# Designing a minibinder against soybean dihydrofolate reductase

The target is the DHFR domain of bifunctional dihydrofolate reductase-thymidylate synthase from Glycine max.

Target sequence: TYQVVVAATQDWGIGKDGKLPWRLPTDLKFFKEITMKTSEPGKKNAIVMGRKTWESIPLEYRPLSGRLNVVLTRSGSFDIATAENVVICGSMSSALELLAASPYSLSIEKVFVIGGGQIFREALNVPGCEAIHLTEIQSSIECDTFMPPVDFTIFRPWYSSFPKVENNIRYSFTTYVR

Starting binder sequence: SKEAERRIKALEKKIKKKLLEYIEKNKDKDLSLRDFYLAIEKAFDELIEEEEGVDEDLEENADDELTFLMHKLYKEEKKRRAQ

Predicted starting complex, target first:
């Protein structure tokens, strides 16, 4: 199983022109905290992303530290160092199979899917998704990239933060569970 | 490329036609954005499978355009019904 982490507008926008159309430092901290947190010493989490999401991370910051970066691409033609923190898989299912098997089953505690829109279309609203950590952007922001809507007949809120305002954008964190 | 753009536009035109037909067929129902996704996802996958020489970039860009199109048409239909 896995969890999804995403920030989206009320009409499910997640990006514009290949980047986030907002600057929310607190959301970036939340993302880092939730994807890095482990309970067992010596374990780390995995973050699963599509090729476009990988390429959207500035070169100096990728791979994202402290986590196994799993990049989904069928081509395999991209700028990846053969490092212990980066793995290439051809599909969501092959990534989950890899992470469920030795040696990763022994070292990886949680799996987070972080985008983009195509990967969310495969990952959301299916039995493998056990939780969604949604940053709910309540301001009207123009987007050209979207995710599918969460199926709220399946997912219910478990935790909601107080509303926040940052850089003139109102938002909150809600964790949805099955 | 110009060739990739033409292929994506052709796919978009086919999907738009199917989506407009879906809207008309269901004009008396309160359709959700989720309903749009379910109605068209299979058709898109089938059209991509029929395309010759589809690489990952073509498929990803077409998926982005499909998603944008679905959200655009959904918003337009909801606005139309609210008048």
């Amino acid at each position: 199983t896995y969890q999804v982490v995403v920030a989206a507008t009320q009409d499910w926008g997640i990006g514009k022109d290949g980047k986030l159309p907002w600057r929310l430092p607190t959301d970036l901290k939340f993302f880092k905290e939730i994807t890095m947190k482990t309970s067992e010493p010596g374990k780390k989490n995995a973050i699963v992303m599509g090729r476009k999401t990988w390429e959207s991370i500035p070169l100096e910051y990728r791979p994202l530290s402290g986590r196994l970066n799993v990049v989904l691409t069928r081509s395999g033609s991209f700028d990846i160092a053969t490092a212990e923190n980066v793995v290439i898989c051809g599909s969501m299912s092959s990534a989950l199979e890899l992470l469920a098997a030795s040696p990763y089953s022994l070292s990886i505690e949680k799996v987070f899917v972080i985008g983009g829109g195509q990967i969310f279309r495969e990952a959301l609203n299916v039995p493998g998704c056990e939780a969604i950590h949604l940053t709910e952007i309540q301001s009207s922001i123009e987007c050209d990239t979207f995710m599918p809507p969460v199926d709220f007949t399946i997912f219910r809120p478990w935790y909601s933060s107080f509303p926040k305002v940052e850089n003139n954008i109102r938002y909150s964190f809600t964790t949805y569970v099955r | 490329s110009k060739e990739a753009e033409r292929r994506i536009k052709a796919l978009e035109k086919k999907i738009k036609k199917k989506l407009l037909e879906y809207i008309e067929k269901n004009k008396d129902k309160d359709l959700s954005l989720r309903d749009f996704y379910l109605a068209i996802e299979k058709a898109f996958d089938e059209l991509i499978e029929e395309e010759e020489g589809v690489d990952e970039d073509l498929e990803e860009n077409a998926d982005d355009e499909l998603t944008f199109l679905m959200h655009k048409l959904y918003k337009e239909e909801k606005k139309r019904r609210a008048q």

All structures here are modeled, and all effects on binding are computed estimates that no experiment has tested.

## Round 1: H71M

What happens when H71M puts methionine into the binder's third helix? Predicted affinity falls. H71 lies against the target's F146 and hydrogen-bonds to the backbone of its D11, a bond methionine's side chain cannot donate. The variant cannot be placed reliably on the target, so the cause is uncertain. The starting design stays.

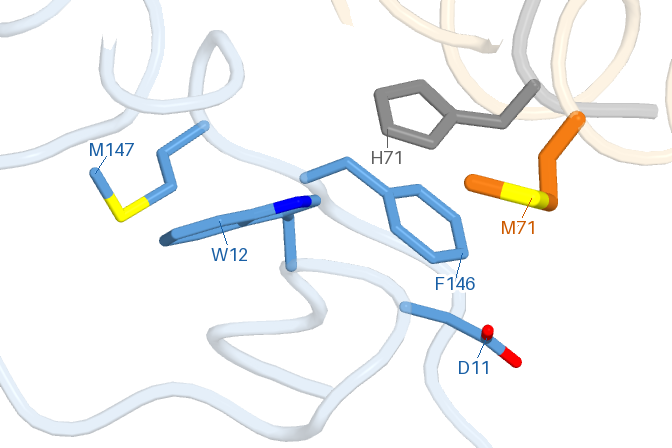
H71M near target D11, W12, F146 and M147, with the old side chain gray, the new one orange and target residues blue. These views use one predicted model apiece and draw its polar contacts as dashes; the text goes by what most predictions agree on, which may be fewer bonds.

## Round 2: D63F

How does the same helix take D63F, an aromatic ring in place of an acid? Predicted affinity rises sharply. D63 touches target Q118 and forms a salt bridge with target R121, whereas F63 rests against both. The ring probably benefits from covering the hydrocarbon stems of these polar residues. Nearby, binder E60 shifts from the target's R51 to its Q118. This becomes the best design so far.

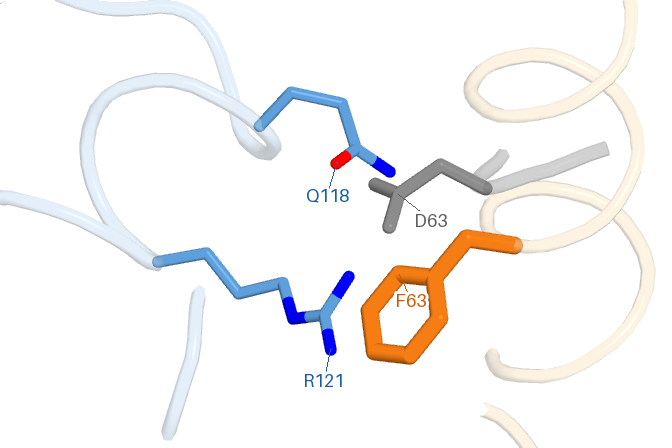
D63F beside target Q118 and R121.

## Round 3: Y37E

What does Y37E do in the second helix? It is predicted to be severely damaging, and Y37 stays. The tyrosine lies against target P148 and P149, whose rings suit an aromatic partner and offer no charge to balance a glutamate. That explanation is an inference, since modeling finds no dependable arrangement for the variant.

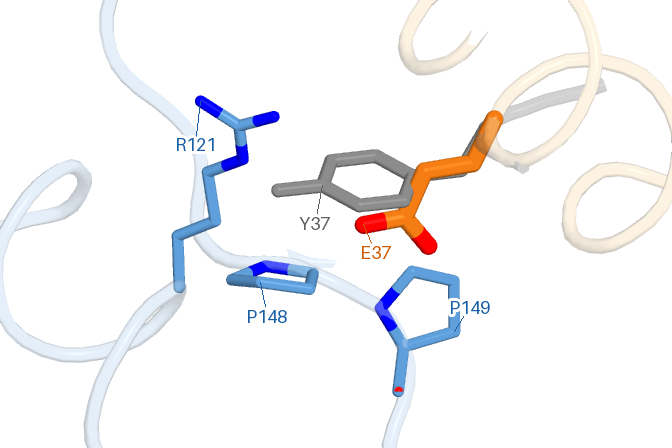
Y37E with target R121, P148 and P149.

## Round 4: N61D

Does adding a charge to the third helix with N61D matter? Predicted affinity is about unchanged. A hydrogen bond to target K52 becomes a salt bridge, while binder E56 trades hydrogen bonds to target T73 and R74 for a salt bridge with the latter. These exchanges may cancel out. N61 is retained.

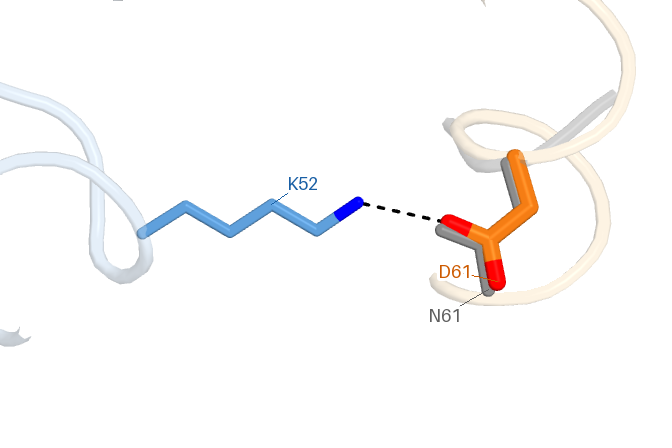
N61D next to target K52.

## Round 5: D45E and H71T

What comes of pairing D45E in the second helix with H71T in the third? The design is predicted to bind far worse, and neither replacement is kept. E45 preserves the salt bridge to target R121. T71 still touches target D11 and F146 but lacks the hydrogen bond to D11's backbone, and binder E59 loses its salt bridge to target R74. Either replacement could be responsible.

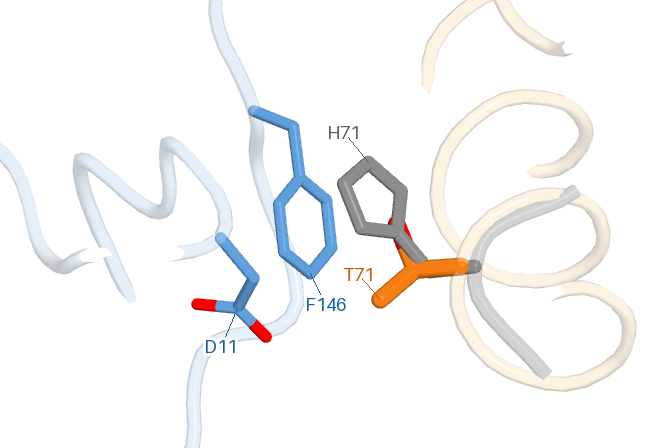
H71T beside target D11 and F146.

## Round 6: R34L and E77Y

How do R34L in the second helix and E77Y in the third fare together? They are expected to enhance affinity slightly. L34 stays against target P149 and D151, giving up arginine's backbone hydrogen bond to the former and salt bridge to the latter. Binder position 77 has no lasting target contact before or after, and H71 loses its hold on target D11. The contacts do not explain the gain, but both replacements carry forward.

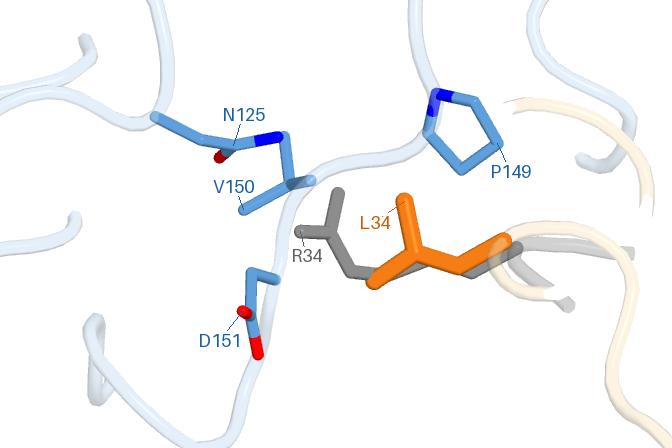
R34L among target N125, P149, V150 and D151.

## Round 7: N61D

What does N61D do in this updated binder? It is predicted to be tolerated, with no clear benefit. The hydrogen bond to target K52 again becomes a salt bridge, and binder H71 regains its contacts with target D11. The lysine seems equally suited to an amide or an acid, and N61 stays.

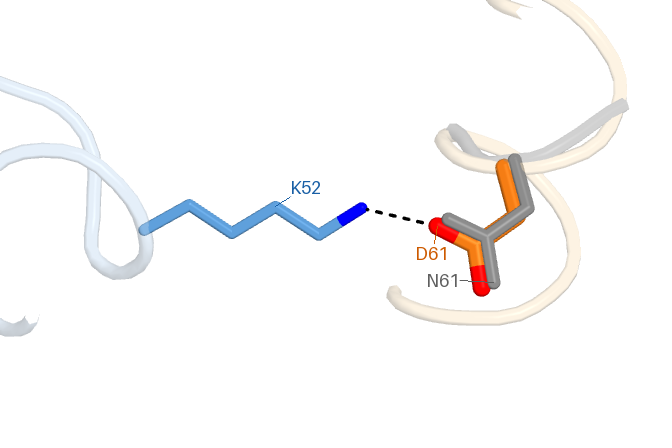
N61D facing target K52.

## Round 8: L33F and F68A

What if L33F enlarges a side chain on the second helix while F68A shrinks one on the third? Predicted affinity falls steeply, and both are discarded. F33 keeps contact with target P149 and also reaches target W12, while A68 still touches target D144. Losing the ring at 68 may cost buried surface, or adding one at 33 may crowd the interface; the pair cannot tell us which.

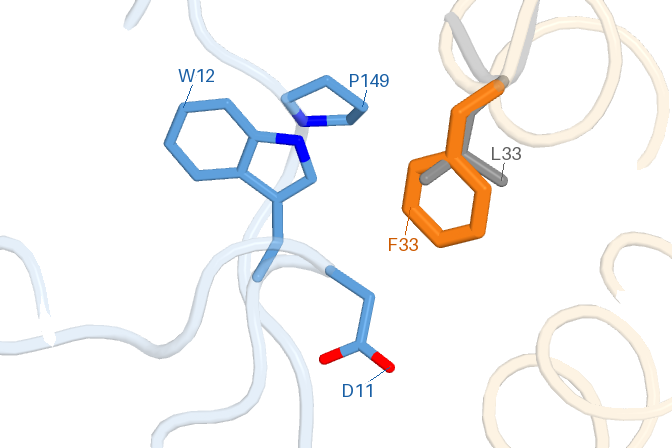
L33F near target D11, W12 and P149.

## Round 9: T67V

Does T67V, swapping a hydroxyl for a methyl on the third helix, make a difference? It is predicted to be advantageous. Threonine only grazes target F146, whereas valine settles against it, with no contact changes elsewhere. A nonpolar side chain of nearly the same size plausibly suits the ring without disturbing its neighbors. V67 joins the best design so far.

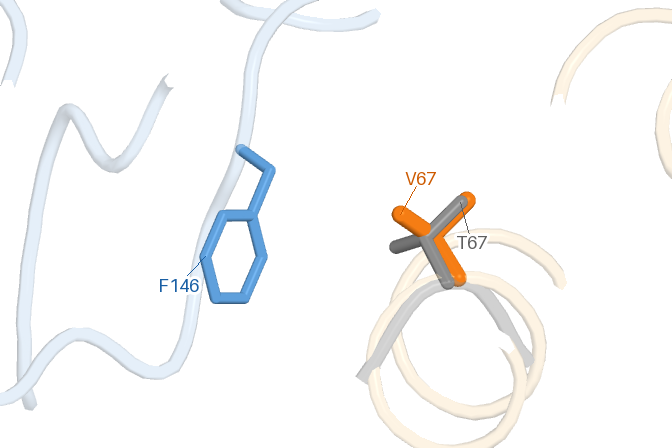
T67V beside target F146.

## Round 10: F63Q

How does the binder respond to the polar replacement F63Q? It is expected to lose much of its affinity. Q63 hydrogen-bonds to target Q118 but no longer covers target R121, which loses its salt bridges to binder E41 and D45 and pairs with binder D64 instead. Together with round 2, this suggests that a nonpolar face serves better here than a polar bond. F63 stays.

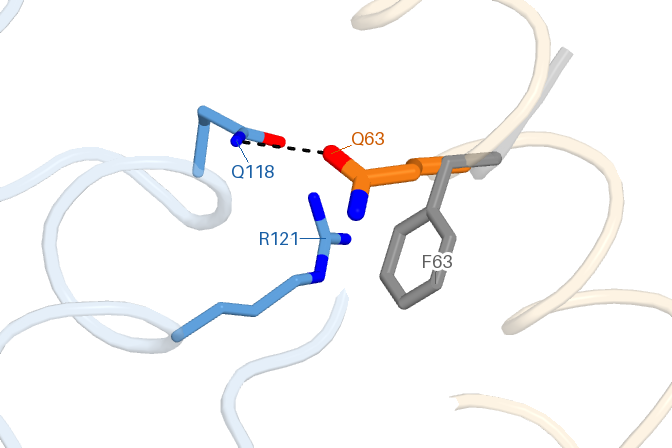
F63Q with target Q118 and R121.

## Round 11: V67W

What follows when V67W introduces a much larger side chain? Predicted affinity drops heavily, so valine remains. Tryptophan reaches beyond the target's F146 to its M147, P148 and P149, but binder D64 loses its hydrogen bond to target Q118, and other contacts shift. The bulky ring may push the helices out of their preferred seating, despite touching more residues.

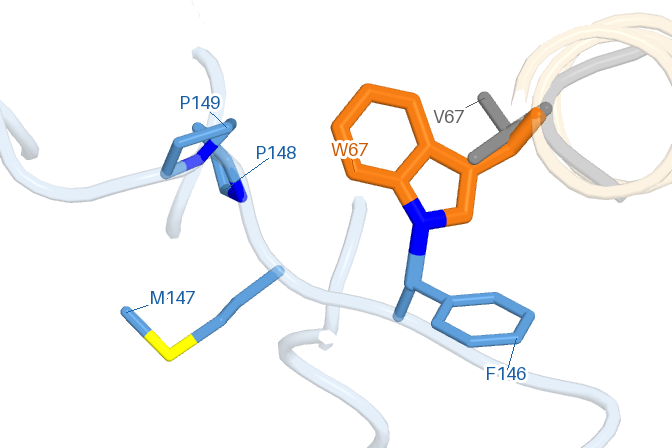
V67W alongside target F146, M147, P148 and P149.

## Round 12: E60D and N61D

What do the neighboring third-helix replacements E60D and N61D do? Predicted binding holds about level. Binder position 60 moves its salt bridge from target K52 to target R74 and still touches target Q118, while D61 pairs with K52. This basic patch appears to accept several arrangements of acids. Neither replacement is adopted.

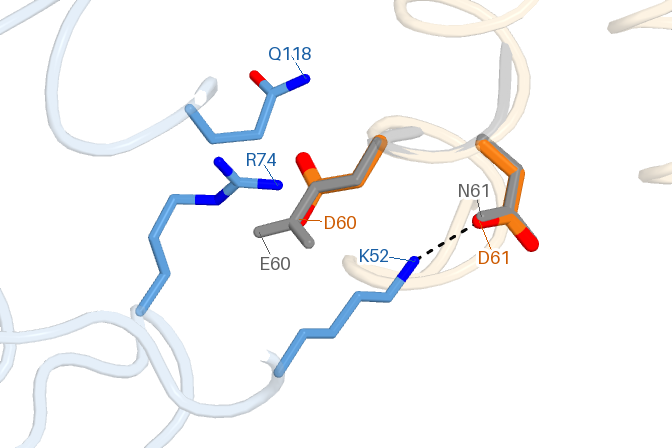
E60D and N61D with target K52, R74 and Q118.

## Round 13: E59L

How does E59L, a nonpolar replacement in the same stretch, turn out? It is expected to reduce affinity greatly. E59 forms a salt bridge with target R74, whereas leucine finds no stable partner. Binder E56 takes over the pairing but gives up its hydrogen bonds to target T73 and R74. E59, which is retained, may help keep that loop engaged.

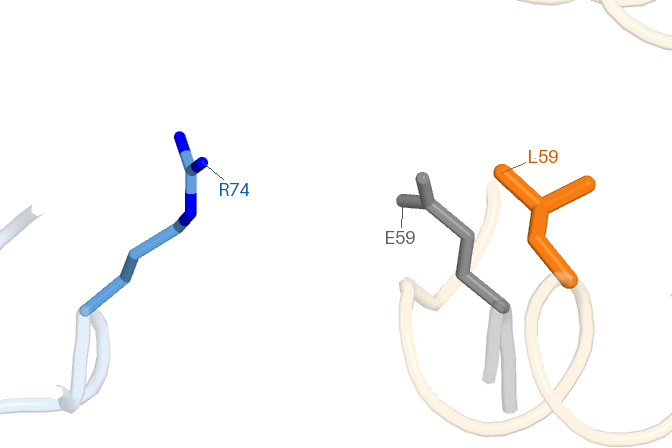
E59L near target R74.

## Round 14: F44E

What is the effect of F44E on the second helix? The variant is predicted to bind far worse. F44 only brushes target R121, and E44 forms a salt bridge with it, but binder D45 loses its own. Another acid between E41 and D45 may crowd like charges, or the ring may support the binder's fold. F44 stays.

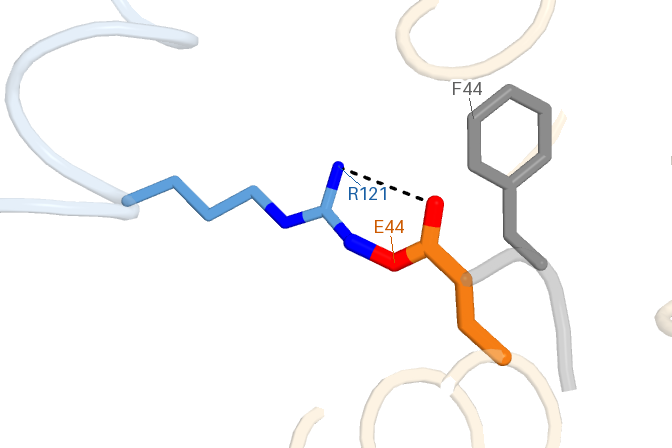
F44E beside target R121.

## Round 15: E41Y and E56I

What happens when E41Y and E56I remove an acid from each contacting helix? Predicted affinity falls, and the pair is dropped. Y41 touches target R121 and P148 but cannot form the salt bridge. I56 exchanges hydrogen bonds for nonpolar contact with target L72, T73, G90 and I119, while binder D57, E59 and E60 lose their salt bridges. The new contacts apparently do not repay these losses, though neither replacement is tested alone.

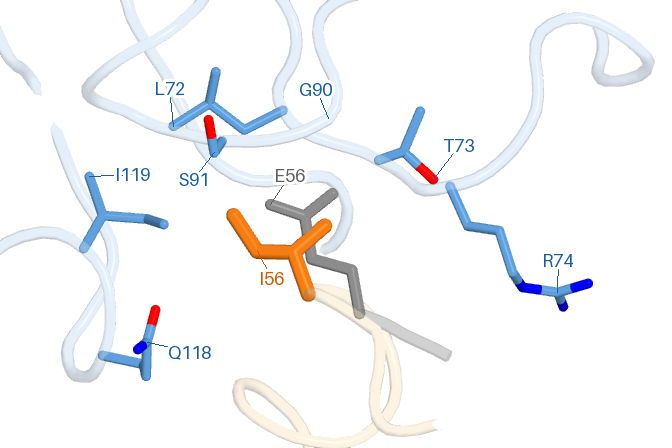
E56I with target L72, T73, R74, G90, S91, Q118 and I119, the old binder overlaid on the new pose.

## Round 16: D57E

Does lengthening a third-helix acid with D57E change anything? It is predicted to be roughly neutral. E57 loses the salt bridge to target R51, but binder E60 takes it over, and binder D64 replaces E60 at target K52. Both positive charges remain paired, which may account for the result. D57 is kept.

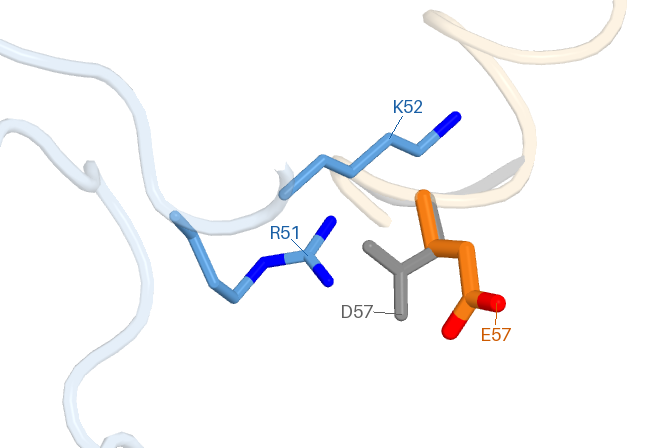
D57E near target R51 and K52.

## Round 17: E56S and H71W

What about E56S and H71W, far apart on the third helix? Together they are predicted to be highly damaging, and neither carries forward. Serine may be too short to reach target T73 and R74 as E56 does, and tryptophan too large for histidine's place by target D11 and F146. Without a trustworthy model of this complex, both ideas remain tentative.

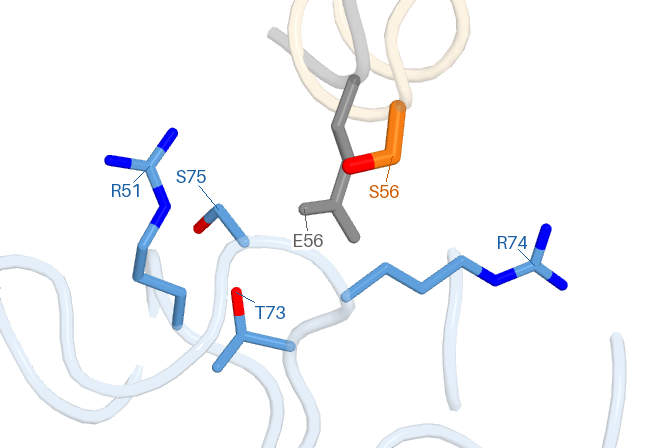
E56S among target R51, T73, R74 and S75.

## Round 18: L34R

What does restoring the original arginine with L34R do? Predicted affinity hardly moves, so L34 stays. R34 regains its hydrogen bond to target P149's backbone and its salt bridge to target D151, while touching both as leucine does. That shared contact may be what counts, which cautions against crediting leucine alone for round 6.

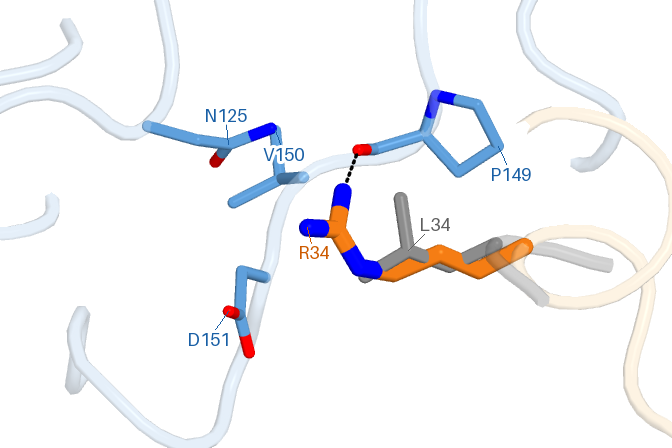
L34R with target N125, P149, V150 and D151.

## What the predictions favor

The best design overall carries R34L, D63F, T67V and E77Y, and is predicted to bind far better than the start.

Final binder sequence: SKEAERRIKALEKKIKKKLLEYIEKNKDKDLSLLDFYLAIEKAFDELIEEEEGVDEDLEENAFDELVFLMHKLYKEYKKRRAQ

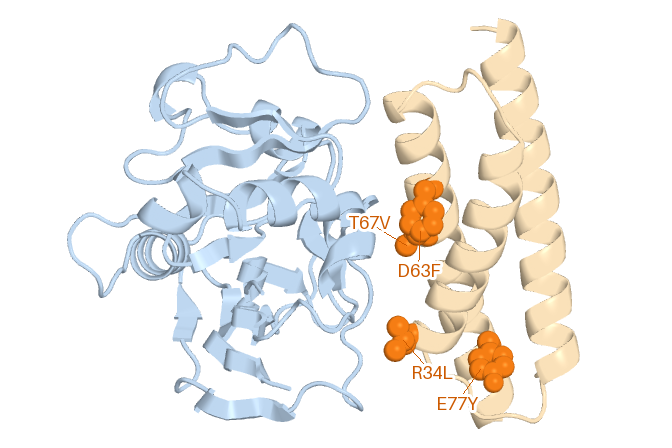
The final complex, with the target pale blue, the binder pale orange and side chains that differ from the start as orange spheres.

The predictions favor a closely fitted nonpolar center: an aromatic ring at binder position 63 against target R121, tyrosine at 37 against target P148 and P149, and a compact valine at 67 against target F146. They also favor keeping binder H71 near target D11 and F146, along with F44 and, less certainly, L33 and F68. Binder position 34 accepts leucine or arginine.

Around that center, they favor acids facing the target's basic residues: binder E41 and D45 toward R121, and E56 and especially E59 toward R74. Conservative polar replacements at binder positions 57, 60 and 61 are predicted to be tolerated. The models argue against polar side chains in place of the rings at 37, 44 and 63, tryptophan at 67, and the loss of the acid at 59, even when the replacement brings new contacts.